How does a small helical protein grip a surface that is partly oily and partly crowded with negative charge? That is the problem posed by this site on a DUF1292 domain-containing protein from Bacillales, where strands bearing exposed aromatic rings lie beside a glutamate-rich helix. Every structure and every effect on binding here is a computational call, not a measurement.

Target sequence: MIQVLEAGMEHNKEEGYVGRVAFQVENHKLPYEITLFSKSGRDWGYGLFFWKESGSEEQIEEVEELLEDNDELFELLVNAAKAKL

Starting minibinder, 72 residues: NNMSASERFAEFTEWFREQLDKLRKIRRKASKEGDEELEQKALKGIAELVALFRAEFAKFAEKLKEEKEAEQ

Predicted complex (target, then binder):
């Protein structure tokens, strides 16, 4: 289960979208931050980090694999950021 | 130079992900083998690489914000 802690997104016509979402994963040691970017709003790149301080490297690698393998999770995070436009 | 800020950042991100994958593989192998010195070096490299990405992302985000203000 994922809990969104903070979210934001910016957009302009020239360079597209940039956003961020801070979130907690149930039973994980520390929360994460995902940065999101897309020129079109359809194809998204991302970076995944610990939010404030480093947690478990094994756990963040699990989250990265979940994001790459689970379109629903990724879309949930993208939509959380988009809600802040 | 004909490349937009978003295109330059996308190329940087591809490079970043390749380096991160390499460092994570090194860290995992070092952890499995009990090589604490190598594991700590890999962690430091990951931290430095992440710091570089955060700095580049901040530059890109600032440029996007400046152009949005100019549009208004």

The binder lays two helices across the site. Each variant is made from the current lead and compared with it, beginning with the starting design.

Q: Is predicted binding worse or better with methionine in place of Arg27 and lysine in place of Ala61?

A: Far worse. In the binder's first helix, Arg27 forms salt bridges with target Glu58 and Glu61; in its second, Ala61 rests against target Val18. The variant cannot be placed reliably, so its contacts are unknown. Lost charge pairing, crowding by lysine, or both could be responsible.

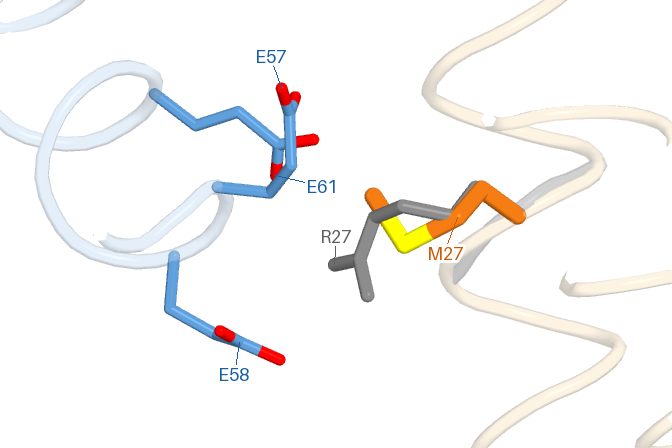
Methionine in place of Arg27, overlaid on the earlier pose, with the old side chain gray, the new one orange, and target Glu57, Glu58 and Glu61 blue. Here and below, any dashes link polar atoms that lie close in one sampled model; some don't hold up in repeat predictions, and the text doesn't count them.

Q: If we put histidine in place of Arg17, do we lose predicted affinity?

A: No, we gain a great deal, and this becomes the current lead. Like arginine, this first-helix histidine lies against target Tyr46 and hydrogen-bonds to its backbone, but it gives up salt bridges to target Glu64 and Glu68. The contacts alone do not explain the gain; perhaps a compact ring is easier to hold in position than a long, flexible chain.

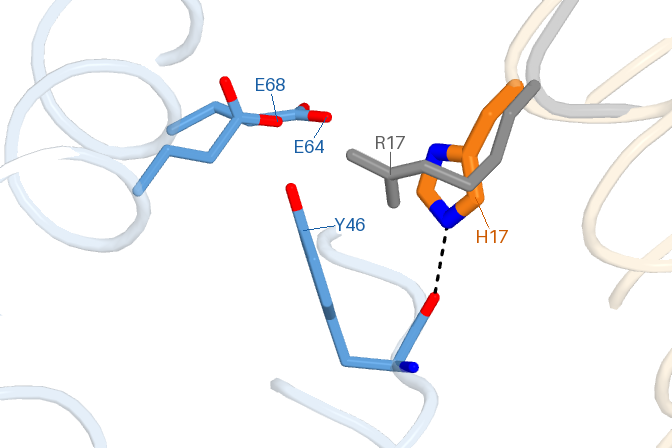
Histidine in place of Arg17, with target Tyr46, Glu64 and Glu68.

Q: What happens to computed affinity with tyrosine in place of Arg54?

A: It falls. This second-helix position still touches target Phe49, but its salt bridge to target Glu33 becomes a hydrogen bond, and several distant contacts shift. A bulky ring may fit here less comfortably than a flexible, positive side chain.

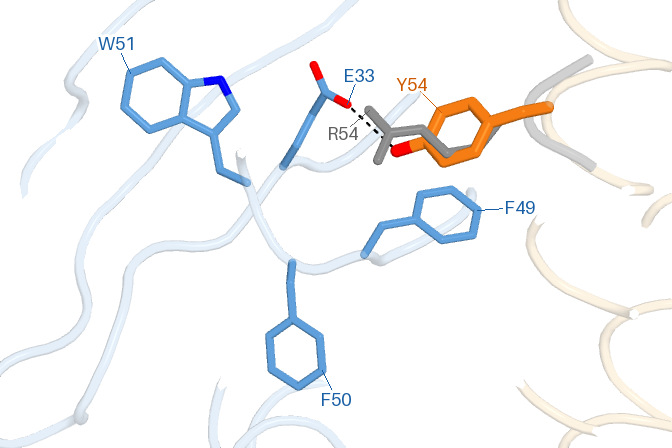
Tyrosine in place of Arg54, with target Glu33, Phe49, Phe50 and Trp51.

Q: Is modelled binding enhanced by serine in place of Glu71?

A: No, it is essentially unaltered, and the current lead stays. Near the binder's C-terminus, Glu71 touches target Lys13 and hydrogen-bonds to its backbone. Serine makes no lasting contact, suggesting that those interactions contribute little.

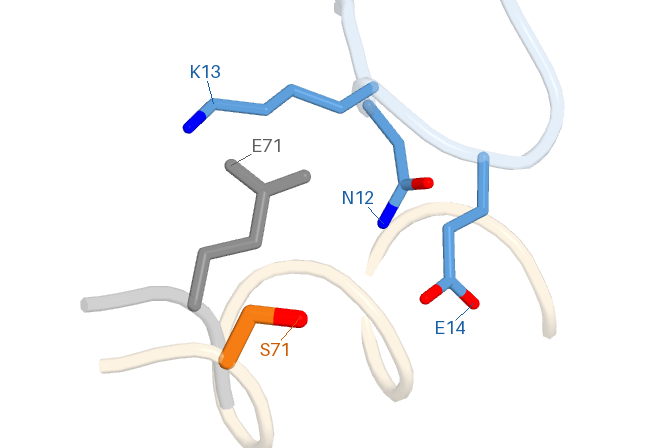
Serine in place of Glu71, near target Asn12, Lys13 and Glu14.

Q: What verdict would you give glutamine in place of Leu64?

A: Neutral; predicted binding is flat, and the change is set aside. Late in the second helix, leucine lies across target Glu10, His11, Asn12, Glu15, Tyr17 and Val18. Glutamine covers less of this patch but adds hydrogen bonds to target Asn12 and the backbone of Glu15 and Gly16, which may compensate.

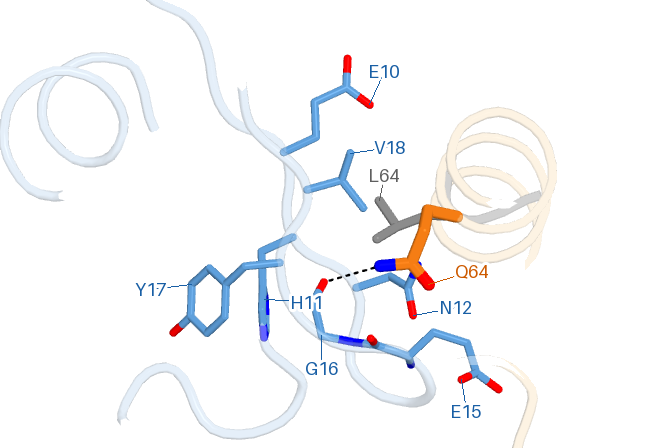
Glutamine in place of Leu64, with target Asn12, Glu15, Gly16 and Val18.

Q: I'm curious: is threonine in place of Lys68 expected to hold the target more firmly?

A: No, about as firmly, so lysine stays. The second helix loses a salt bridge to target Glu10, while threonine hydrogen-bonds to target Asn12 and the backbone of His11. It looks like an even exchange of polar interactions.

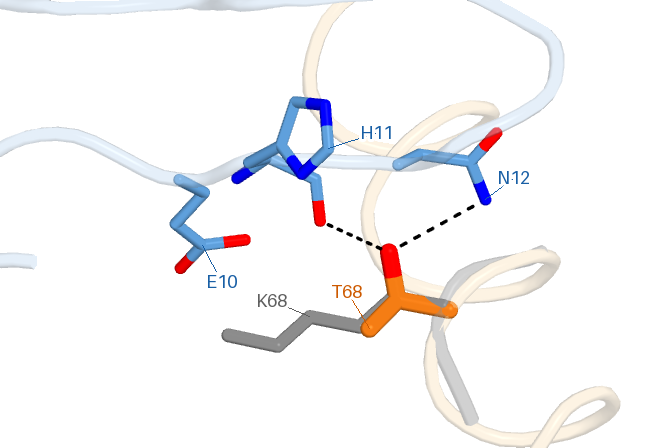
Threonine in place of Lys68, beside target Glu10, His11 and Asn12.

Q: Is predicted binding worse or better with lysine in place of Arg28?

A: Neither, and the current lead stands. This first-helix arginine both leans on target Glu61 and forms a salt bridge with it. Lysine keeps only the salt bridge, which appears to be enough.

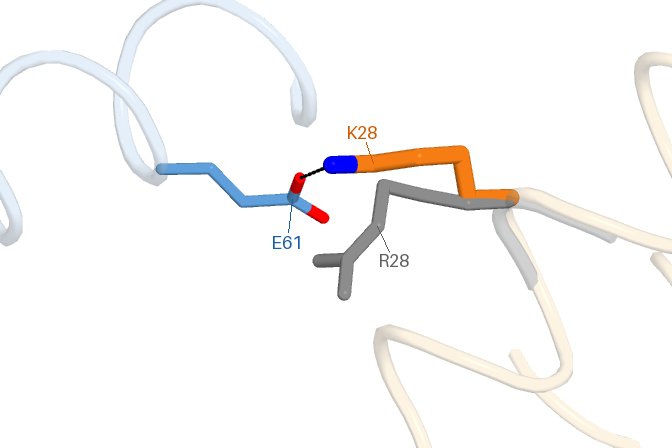
Lysine in place of Arg28, with target Glu61.

Q: If we put methionine in place of Arg28, do we lose computed affinity?

A: Yes, it falls. Methionine is long but uncharged, so it cannot form the salt bridge and only grazes target Glu61. Since lysine is tolerated, positive charge is probably what matters here.

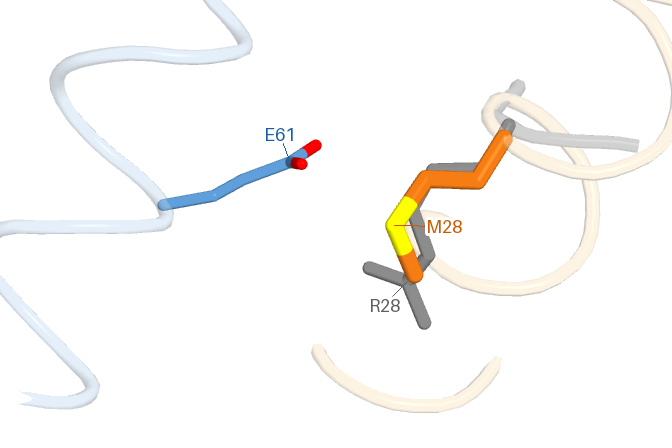
Methionine in place of Arg28, with target Glu61.

Q: What happens to predicted affinity with histidine in place of Arg24?

A: It falls sharply. From the first helix of the current lead, Arg24 reaches across target Glu61 and pairs with Glu57 and Glu64. Histidine still touches Glu61 but makes neither salt bridge, and binder Arg27 loses its bridge to target Glu58. Shorter and mostly neutral, histidine seems to lack the reach and charge this acidic cluster calls for.

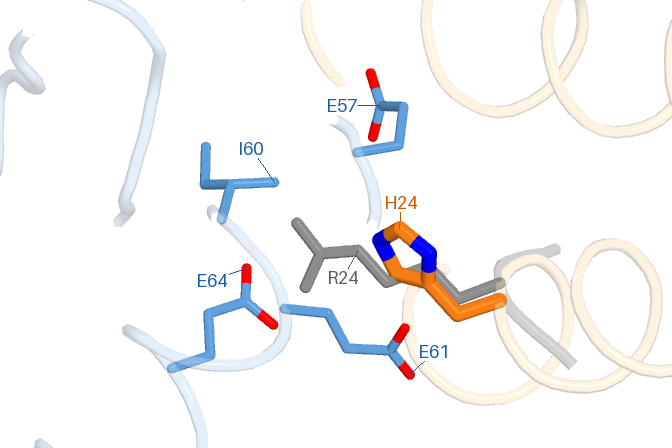
Histidine in place of Arg24, with target Glu57, Ile60, Glu61 and Glu64.

Q: Is modelled binding enhanced by glutamate in place of Arg24?

A: No, it is greatly diminished. Arginine's salt bridges give way to a negative charge close to target Glu57, Glu61 and Glu64. Repulsion is likely, although the histidine variant suggests that losing the attraction is already costly.

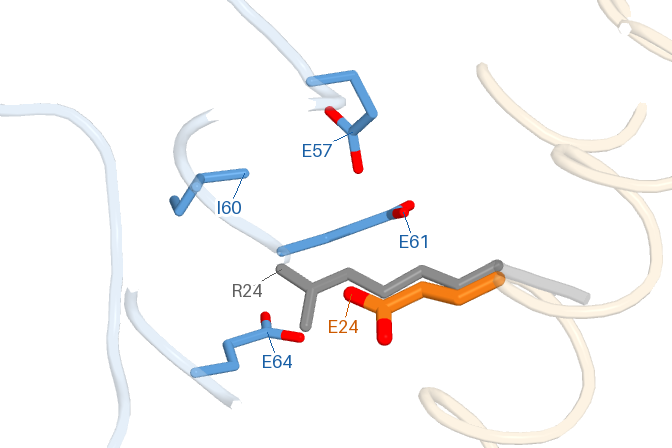
Glutamate in place of Arg24, with target Glu57, Ile60, Glu61 and Glu64.

Q: What verdict would you give leucine in place of His17?

A: Strongly unfavourable; predicted binding goes far down. Leucine's side chain cannot hydrogen-bond to the backbone of target Tyr46, and it scarcely meets that residue, whereas histidine sits against it. Hydrophobic bulk seems a poor substitute for a flat, polar ring.

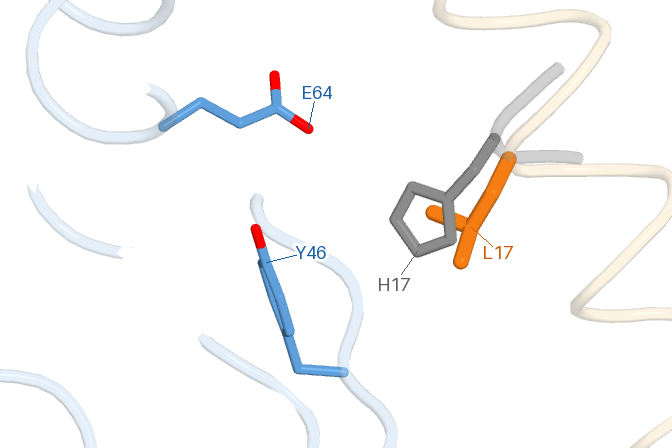
Leucine in place of His17, with target Tyr46 and Glu64.

Q: I would appreciate your insight: is aspartate in place of Arg27 predicted to leave the target more firmly bound?

A: No, far less firmly. Arginine's contact with target Glu57 and its salt bridges to Glu58 and Glu61 disappear, leaving a carboxylate near Glu61. Made alone, this change implicates binder position 27 directly, probably because attraction turns into repulsion.

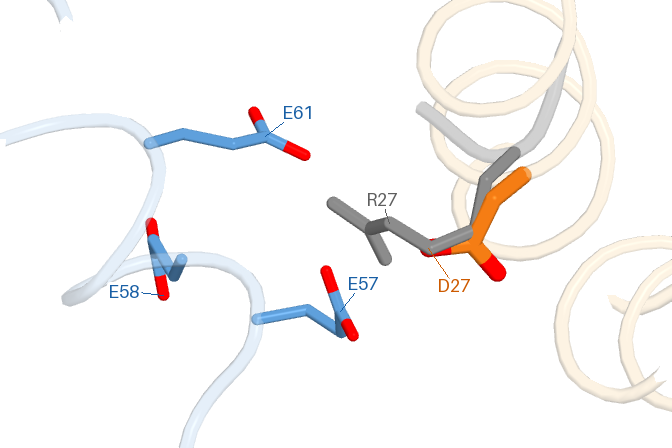
Aspartate in place of Arg27, with target Glu57, Glu58 and Glu61.

Q: Is computed binding worse or better with leucine in place of Glu71?

A: Neither, so glutamate stays. Leucine lets go of target Lys13 and finds no stable partner. With serine giving the same result, this position appears fairly indifferent to side-chain chemistry.

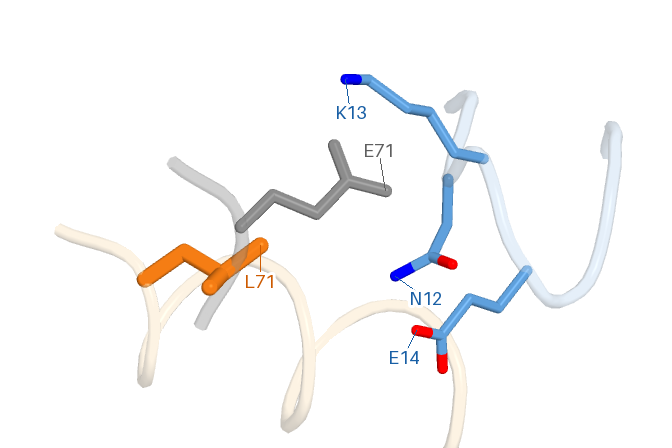
Leucine in place of Glu71, near target Asn12, Lys13 and Glu14.

Q: If we put lysine in place of Arg54 and leucine in place of Glu67, do we lose predicted affinity?

A: No, we gain it, and both changes join His17 in the current lead. Lysine stays against target Phe49 without the salt bridge to Glu33. Farther along the second helix, leucine removes a negative charge near target Glu15 and settles against it and Asn12. Binder Glu7 also gains a salt bridge to target Lys39. Relief of repulsion is plausible, but neither change can be credited alone.

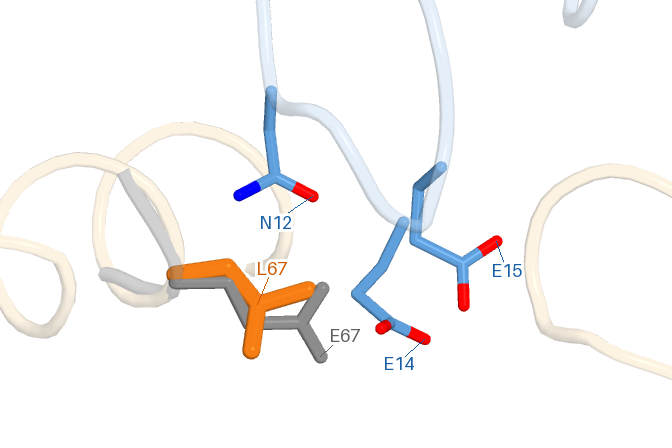
Leucine in place of Glu67, with target Asn12, Glu14 and Glu15.

Q: What happens to modelled affinity with valine in place of Phe9 and tyrosine in place of Leu67?

A: It falls steeply. In the first helix, valine still touches target Phe37 but offers it no aromatic ring. Tyrosine keeps contact with target Asn12 while trading Glu15 for Glu14, and binder Ser6 loses part of its hold on target Glu15. Either change, or both, could account for the fall.

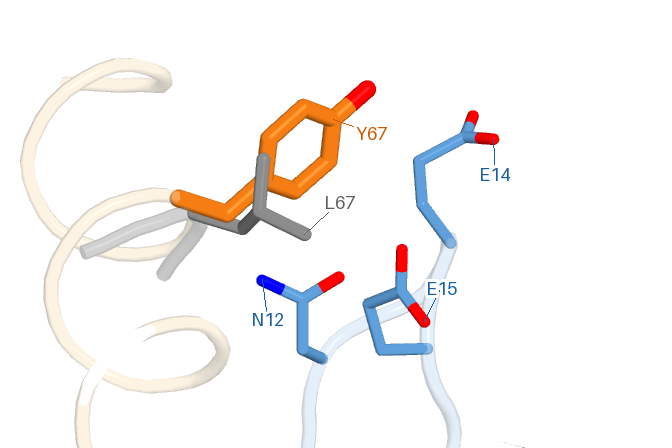
Tyrosine in place of Leu67, with target Asn12, Glu14 and Glu15.

Q: Is predicted binding enhanced by valine in place of Leu64?

A: Yes, enhanced, and valine is carried into the current lead. It retains leucine's contacts with target Glu10, His11 and Val18 while dropping those with Asn12, Glu15 and Tyr17. Reduced contact does not itself explain a gain, though a smaller side chain might let the helix seat more easily.

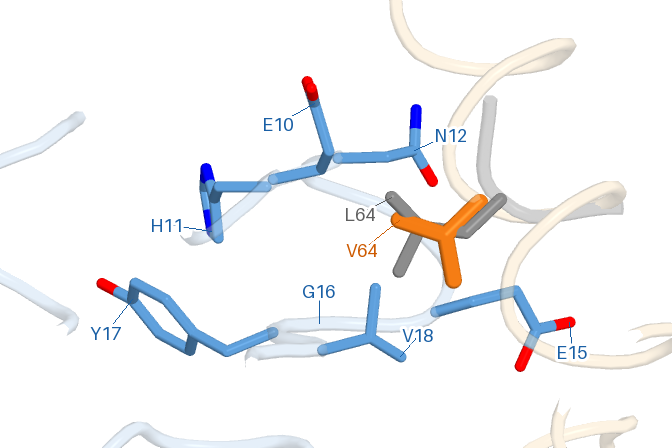
Valine in place of Leu64, with target Glu10, His11, Asn12 and Val18.

Q: What verdict would you give glutamine in place of His17?

A: Unfavourable; computed binding goes down. Glutamine preserves the hydrogen bond to the backbone of target Tyr46. It loses the packing against that residue, along with a hydrogen bond that histidine makes to target Glu64 in the current lead. The backbone bond is apparently only part of what histidine supplies.

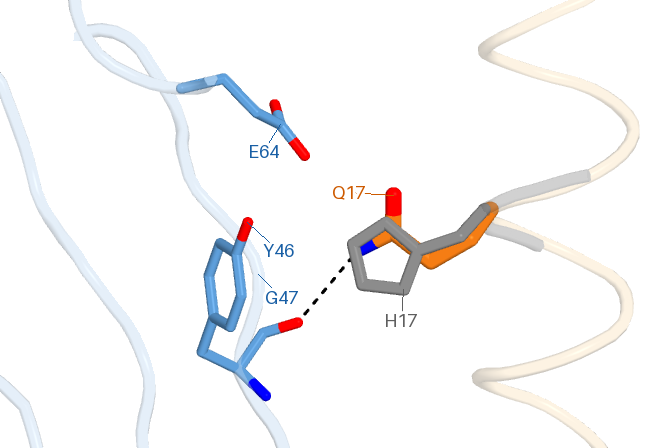
Glutamine in place of His17, with target Tyr46, Gly47 and Glu64.

Q: I'm curious: does tyrosine in place of Ser6 give a firmer predicted grip than the current lead has?

A: No, about as firm, and serine is retained. Near the start of the first helix, tyrosine keeps the backbone hydrogen bond to target Glu15 but exchanges serine's other contacts there for target Phe37, Ser38 and Lys39. Gains and losses seem to cancel.

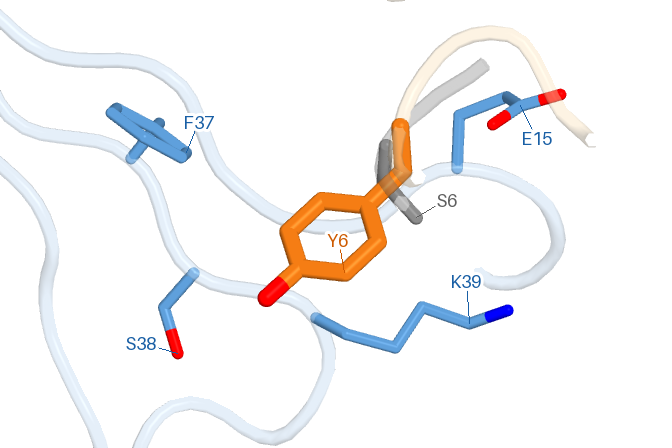
Tyrosine in place of Ser6, with target Glu15, Phe37, Ser38 and Lys39.

Q: Is modelled binding worse or better with leucine in place of Ala5 and glutamate in place of Lys68?

A: Neither, and the pair is not carried forward. Binder position 5 keeps its hydrogen bond to target Glu15, made through the backbone and so open to either residue. Glutamate loses lysine's salt bridge to target Glu10 but touches and hydrogen-bonds to Asn12. Both positions may be tolerant, although opposing effects could be hidden.

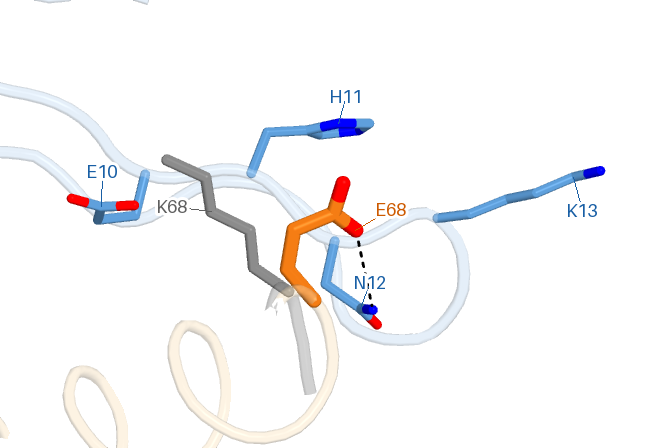
Glutamate in place of Lys68, with target Glu10, His11, Asn12 and Lys13.

The best design overall has histidine in place of Arg17, lysine in place of Arg54, valine in place of Leu64 and leucine in place of Glu67. It is predicted to bind far better than the start, with a confidently modelled interface.

Final sequence: NNMSASERFAEFTEWFHEQLDKLRKIRRKASKEGDEELEQKALKGIAELVALFKAEFAKFAEKVKELKEAEQ

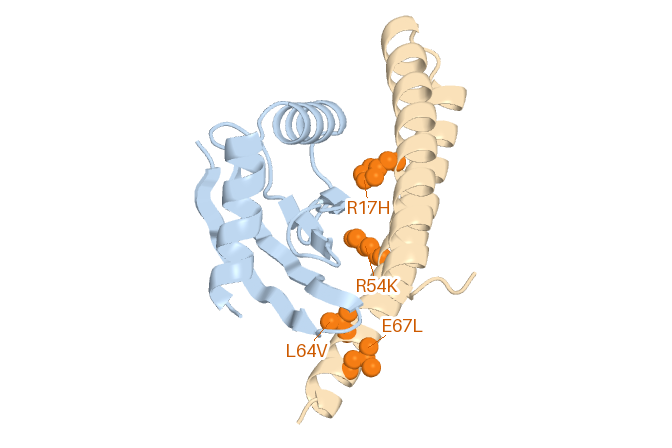
The final complex, with the target pale blue, the binder pale orange and the side chains that differ from the start as orange spheres.

Against this target, the predictions favor long, positive side chains at binder positions 24, 27 and 28, facing the acidic helix. Arginine serves at each, and lysine also serves at 28. At binder position 17 they prefer histidine, which both lies against target Tyr46 and bonds to its backbone, over arginine, glutamine or leucine.

Across the strands, the favored design sets binder Phe9 and Thr13 against target Phe37, binder Phe16, Val50 and Phe53 against target Phe49, and binder Phe57 and Ala61 against target Val18, though none of these is tested alone. Valine is preferred at binder position 64, and Lys54 with Leu67 is favored as a pair. Binder positions 6, 68 and 71 look permissive.

The predictions argue against acids at binder positions 24 and 27, histidine at 24, methionine at 28 and tyrosine at 54. They also disfavor Met27 combined with Lys61, and Val9 combined with Tyr67.